# Antibody substitutions at the surface of a cupin domain

The target is a cupin domain-containing protein from Alphaproteobacteria.

Target sequence: MSDPFKNRTPSLNGPATDLSPVTPSDTTDLETVAVALYIEGAGTLSLETQKNETRTVAVGDFAILPVGVRRVNATGTTATGIHAFIVG

Starting antibody Fv, numbered sequentially along each chain: VH: QVQLVQSGAEVKKPGASVKVSCKASGYTSNVFSFNWVRQATGQGLEWMGWILRLFGFTGYAQKFQGRVTMTRNTSISTAYMELSSLRSEDTAVYYCARQDFPIEERPFQYWGQGTTVTVSS VL: QSVLTQPPSVSAAPGQKVTISCSGSSSSFESYKISWYQQLPGTAPKLLIYDNNKRASGIPDRFSGSKSGTSATLGITGLQTGDEADYYCGTLVSLVKKSSVFGGGTKLTVL

All structures and changes in binding here are predictions, not measurements.

## CDR-L3 and CDR-H2

Trial 1, VL L92I, is predicted to impair binding greatly. VL Leu92, in CDR-L3, rests against target Phe62. With isoleucine, the antibody cannot be placed reliably, so its new contacts are unknown. The two side chains are equal in size, which suggests that branching next to the backbone fits poorly here.

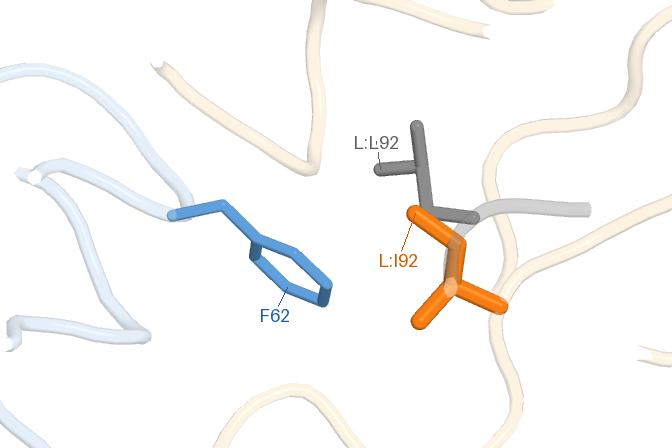
VL L92I is laid onto the parent's pose beside target Phe62, with the old side chain gray, the new one orange and the target blue. Here and below, any dashes link polar atoms that lie close in one sampled model; the text counts only contacts that most of the models share.

Trial 2, VL V96Y, ranks about level with the parent sequence, the best design so far, and is not kept. VL Val96 touches target Leu19, Tyr38, Glu40 and His83, whereas tyrosine retains only His83. VH Phe55 also loses target Val35, and VL Ser94 loses target Phe62. These losses do not explain the unchanged rank.

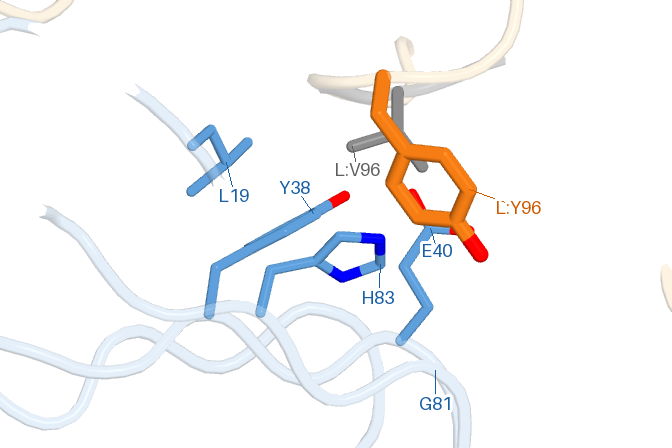
VL V96Y is shown with target Leu19, Tyr38, Glu40 and His83.

Trial 3, VH F57M + VL K97V, is favored by the calculation and becomes the parent sequence. In CDR-H2, methionine keeps the contacts with target Asp18 and Phe85 and exchanges Thr17 and Leu19 for Ala16, which VH Phe55 now reaches too. VL Val97 gives up lysine's salt bridge to target Glu40 and finds no lasting partner. Flexible methionine may help CDR-H2 settle, but neither substitution can be credited alone.

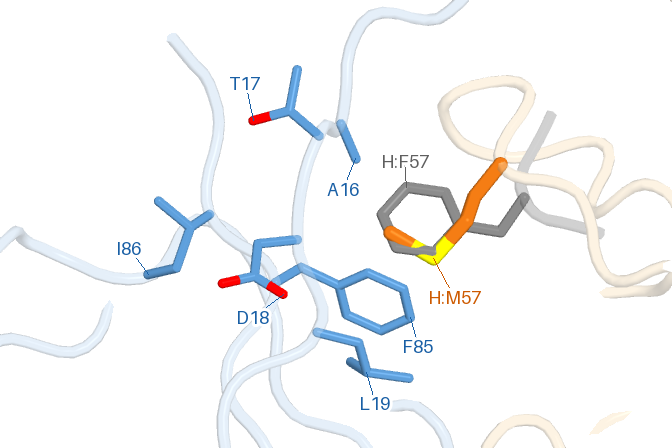
VH F57M is shown with target Ala16, Thr17, Asp18, Leu19 and Phe85.

## Around target Tyr38, Phe62, Ile64 and Phe85

In trial 4, VH F101H, the modelled interaction gets much weaker. VH Phe101, in CDR-H3, lies against target Tyr38, Phe62 and Ile64, and the variant yields no dependable model of the complex. A smaller, more polar ring probably suits this largely hydrophobic patch poorly.

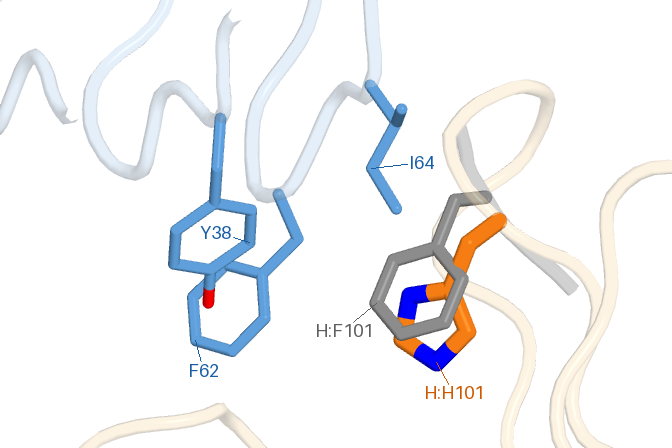
VH F101H is overlaid on the parent's pose with target Tyr38, Phe62 and Ile64.

Trial 5, VH F101L + VH P102S, ranks lower. Leucine still meets target Phe62 and Ile64 and adds a backbone hydrogen bond to Ile64, but misses Tyr38. Serine drops proline's contact with target Ala63, while VL Val96 gains one with target Glu40. The lost nonpolar packing may outweigh the gains.

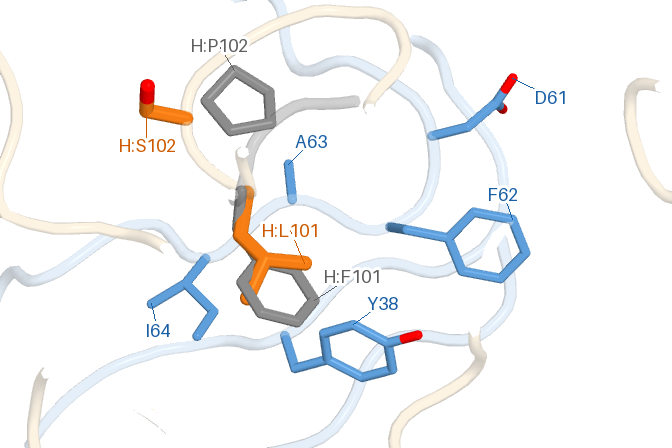
VH F101L + VH P102S is shown with target Tyr38, Phe62, Ala63 and Ile64.

Trial 6, VH L52I + VH F55L, is strongly disfavored by the calculation. In the parent's CDR-H2, Leu52 covers target Ile64 and Phe85, and VH Phe55 spans target Ala16, Val35, Ala36 and Phe85. The variant's placement is uncertain. Both replacements remain hydrophobic, so shape or size is the likely problem, at either position or both.

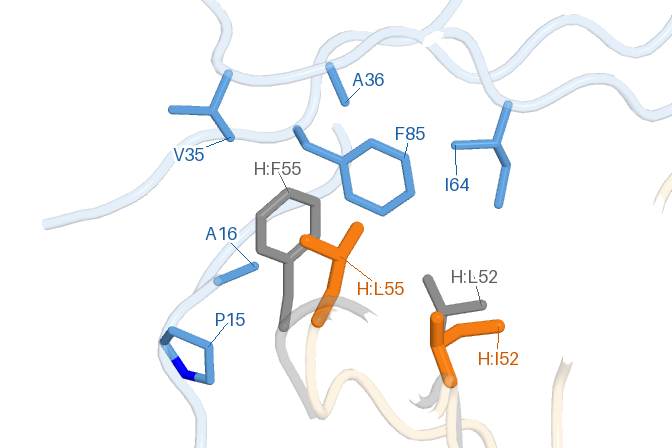
VH L52I + VH F55L is laid onto the parent's pose near target Ala16, Val35, Ala36, Ile64 and Phe85.

Trial 7, VL K33R + VL L92G, is predicted to be very harmful. VL Lys33, in CDR-L1, forms a salt bridge with target Asp61, next to the Phe62 that VL Leu92 covers. No trustworthy arrangement emerges for the variant. Arginine preserves the charge while glycine removes a whole side chain, so trial 1 makes position 92 the likelier cause.

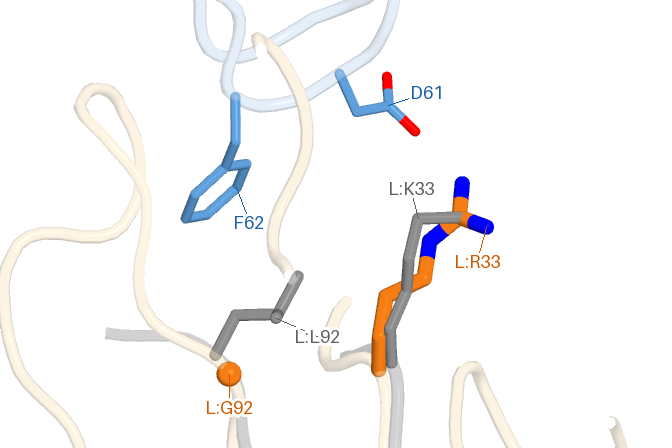
VL K33R + VL L92G is superimposed on the parent's pose with target Asp61 and Phe62.

Trial 8, VH G56T, is predicted to be harmless, with no real gain. This CDR-H2 glycine has no persistent contact, and threonine only grazes target Gly14, Pro15 and Ala16. VH Pro102 picks up target Gly60, while VH Leu52 loses target Ile64 and VL Ser94 loses target Phe62. The position seems to have room for a small side chain.

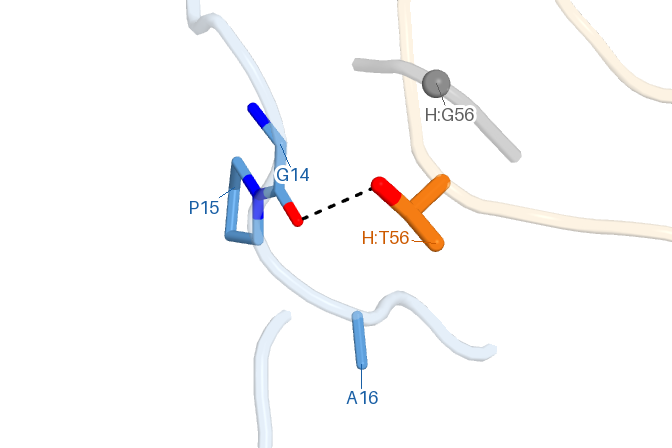
VH G56T is shown beside target Gly14, Pro15 and Ala16.

Trial 9, VL V93L + VL L95F, ranks far lower, and the trial 3 design remains the parent sequence. VL Val93 only brushes target Phe62, but VL Leu95 sits against target Leu19 and Tyr38, with a backbone hydrogen bond to Tyr38. Larger side chains may crowd CDR-L3, although the variant's model is too uncertain to show this.

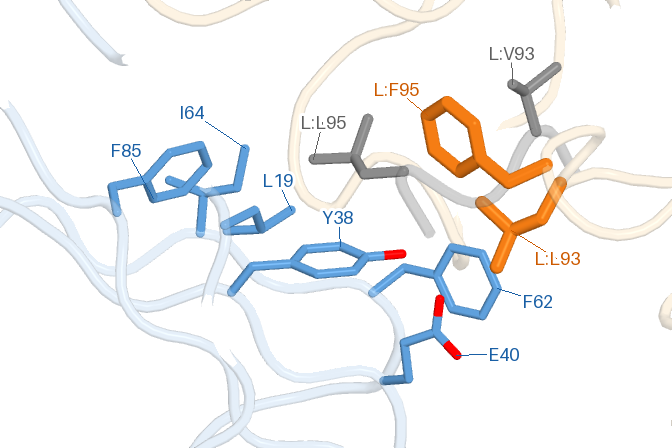
VL V93L + VL L95F is laid onto the parent's pose among target Leu19, Tyr38, Glu40, Phe62, Ile64 and Phe85.

## CDR-H3 and its neighbours along target Gly60 to Ile64

With trial 10, VH P102G + VH E105A, the modelled interaction gets stronger, and both substitutions are carried forward. Glycine trades proline's packing against target Ala63 for a backbone hydrogen bond with Ile64. Where glutamate had no stable contact, alanine touches target Phe62 and pairs its backbone with that of Asp61. VH Ile103 gains a backbone bond to target Gly60 and VL Val96 meets target Glu40, though VH Phe101 leaves target Tyr38.

Proline is rigid and lacks an amide hydrogen, whereas glycine is flexible and has one. The pair plausibly lets CDR-H3 lie along the target's main chain, but the share of each is unknown.

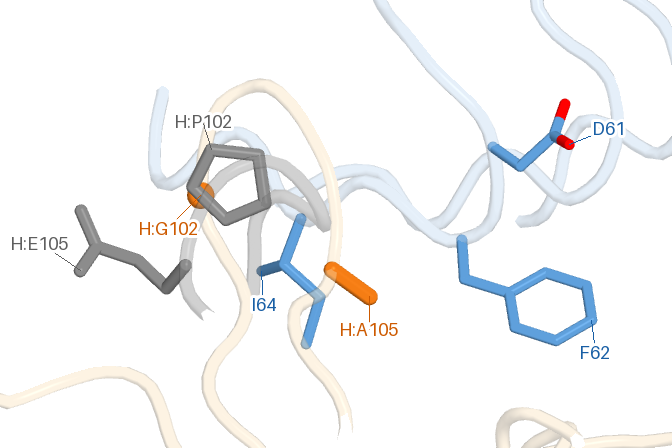
VH P102G + VH E105A is shown with target Asp61, Phe62 and Ile64, the old binder laid onto the new pose.

Trial 11, VH F101Y + VH A105S, leaves predicted binding about the same. Tyrosine keeps phenylalanine's contact with target Ile64 and adds Phe62. Serine preserves alanine's interactions and adds a hydrogen bond to the backbone of target Phe62. The cost of taking hydroxyl groups out of water may offset these additions.

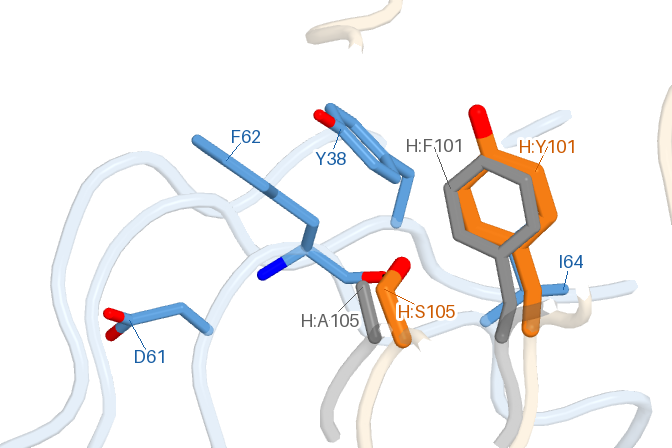
VH F101Y + VH A105S is shown with target Tyr38, Asp61, Phe62 and Ile64.

Trial 12, VH L52V + VL L92H, is predicted to impair binding. The shorter VH Val52 loses target Phe85 and scarcely reaches Ile64, while VL His92 still contacts target Phe62. VH Phe101 gains packing with target Tyr38 and Ala63 and a backbone bond to Ile64, but VH Gly102, Ile103 and Ala105 lose their backbone bonds to the target. Poorer hydrophobic packing may thus disturb a neighbouring loop, with either substitution possibly responsible.

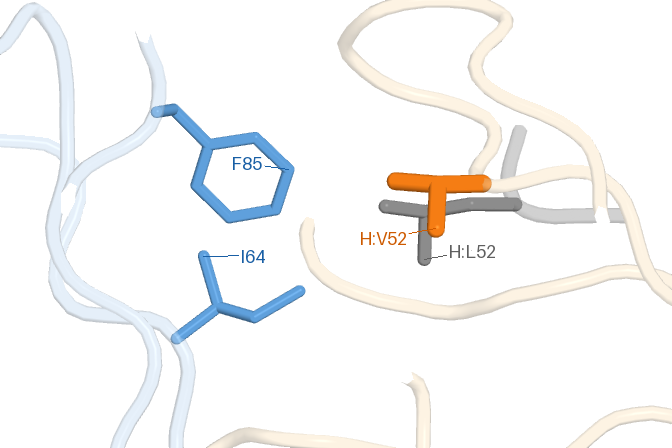
VH L52V is shown with target Ile64 and Phe85.

Trial 13, VH I103V + VH E104G, is neither favored nor disfavored by the calculation. Valine keeps the backbone bond to target Gly60. Glutamate's packing against Gly60 gives way to glancing contacts along target Gly60 to Ala63, and VH Phe101 regains target Tyr38. The main chain appears to matter more here than the side chains.

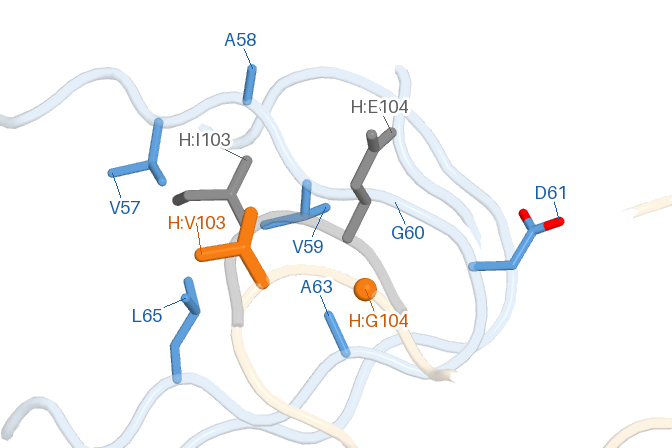
VH I103V + VH E104G is shown near target Val59, Gly60, Asp61 and Ala63.

## Around target Ala16, Asp61 and His83

Trial 14, VH F55V + VL V96T, is predicted to be harmful. VH Val55 keeps target Ala16 and Phe85, adding Leu12 and a backbone bond to Ala16, but abandons Val35 and Ala36. VL Thr96 retains target Tyr38 and His83 and hydrogen-bonds to Glu40, but loses Leu19. VH Leu52 also slips off target Ile64. The new hydrogen bonds apparently do not repay the lost hydrophobic coverage.

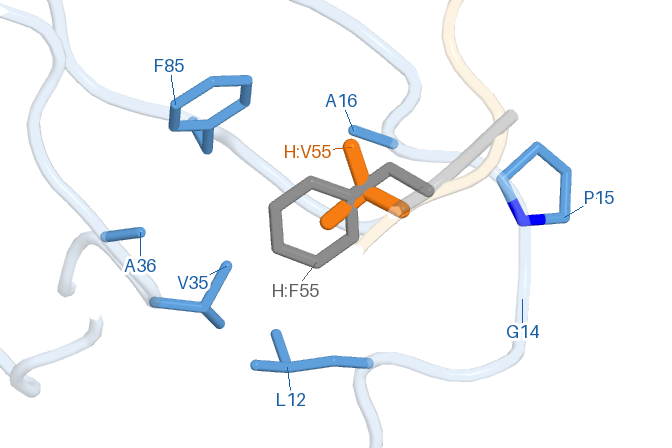
VH F55V is shown with target Leu12, Ala16, Val35, Ala36 and Phe85.

In trial 15, VH E104L + VL K33R, the modelled interaction hardly changes. VL Lys33 only skims target Asp61 in this parent, whereas arginine presses against it and forms a salt bridge. However, VH Leu104 loses the contact with target Gly60, and VH Ala105 loses its backbone bond to target Asp61. Gains and losses may cancel.

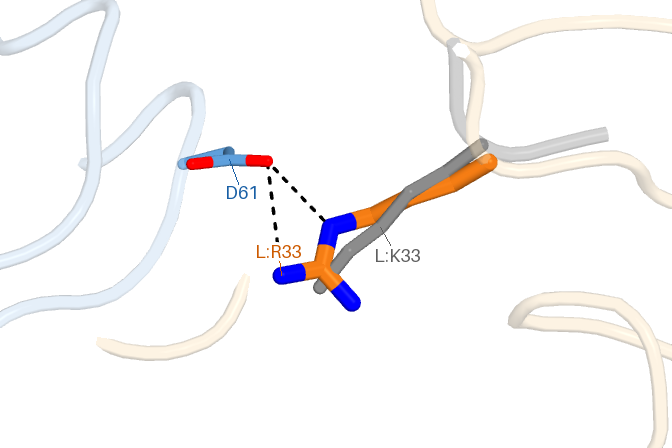
VL K33R is shown beside target Asp61.

Trial 16, VH E104F + VH A105S, ranks alongside the parent sequence, which remains the trial 10 design. Phenylalanine touches target Gly60 as glutamate does. Serine stays against target Phe62 and hydrogen-bonds to its backbone, but the backbone bond to Asp61 is lost. This looks like an even exchange.

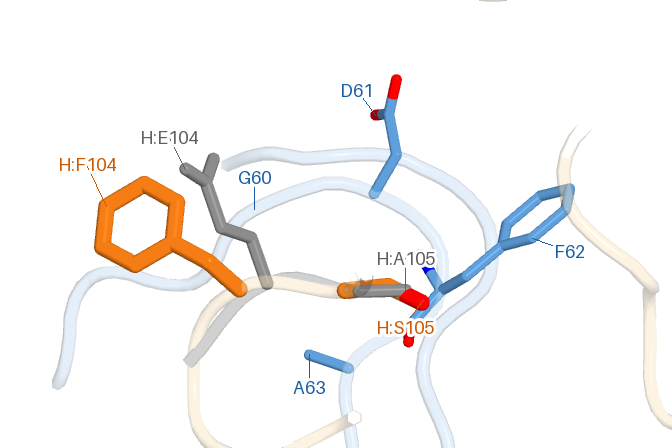
VH E104F + VH A105S is shown with target Gly60, Asp61, Phe62 and Ala63.

Trial 17, VL V96Y, is predicted to improve binding and is kept. Tyrosine gives up valine's contact with target Leu19, but retains Tyr38, Glu40 and His83 and adds a hydrogen bond to His83. VL Ser94 loses its hydrogen bond to target Glu40. In trial 2, the same tyrosine reaches only target His83 and brings no gain. The substitutions kept since then probably allow its ring to sit differently, so a substitution's value can depend on its background.

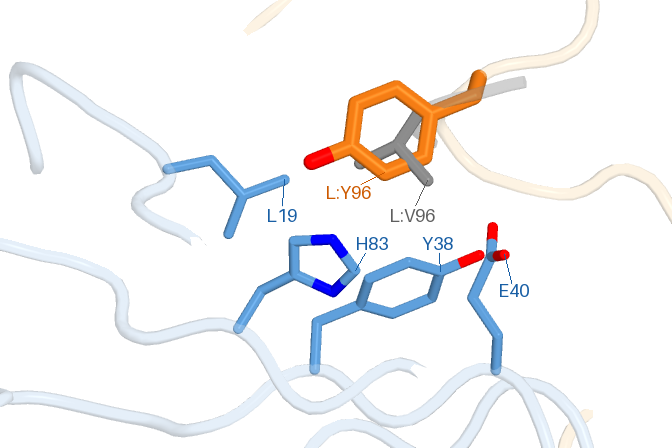
VL V96Y is shown among target Leu19, Tyr38, Glu40 and His83.

## The whole interface

The trial 17 design ranks highest overall, far above the start, and its interface is predicted with confidence. It carries VH F57M + VH P102G + VH E105A + VL V96Y + VL K97V.

Final sequence: VH: QVQLVQSGAEVKKPGASVKVSCKASGYTSNVFSFNWVRQATGQGLEWMGWILRLFGMTGYAQKFQGRVTMTRNTSISTAYMELSSLRSEDTAVYYCARQDFGIEARPFQYWGQGTTVTVSS VL: QSVLTQPPSVSAAPGQKVTISCSGSSSSFESYKISWYQQLPGTAPKLLIYDNNKRASGIPDRFSGSKSGTSATLGITGLQTGDEADYYCGTLVSLYVKSSVFGGGTKLTVL

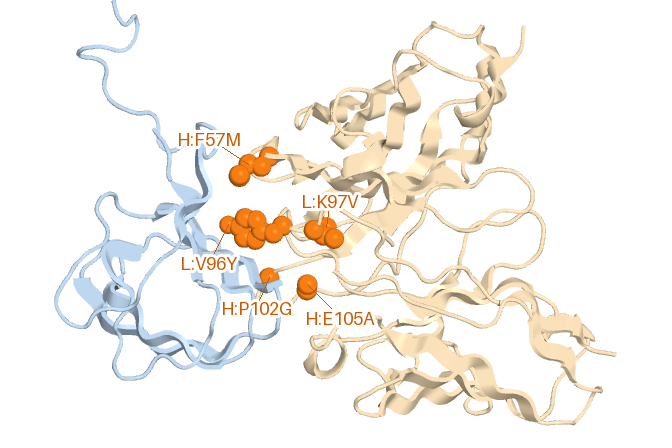
The final complex is shown with the target pale blue, the binder pale orange and the side chains that differ from the start as orange spheres.

The predictions favor well-fitted hydrophobic side chains at the centre: VH Leu52 and Phe55 around target Phe85, phenylalanine or tyrosine at VH 101 against target Ile64, VL Leu92 on target Phe62, and VL Leu95 on target Leu19 and Tyr38. Methionine at VH 57 is favored together with valine at VL 97.

They also favor a CDR-H3 that pairs with the backbone of target Gly60, Asp61 and Ile64, with glycine at VH 102 and a small residue at VH 105. In that setting, tyrosine at VL 96 suits target His83. VH 104 accepts very different side chains, and either lysine or arginine at VL 33 can face target Asp61.

The calculations argue against isoleucine at VL 92 and histidine at VH 101. On the less direct evidence of paired substitutions, they also disfavor leucine at VH 101, glycine or histidine at VL 92, smaller or β-branched residues at VH 52 and 55, and extra bulk at VL 93 and 95.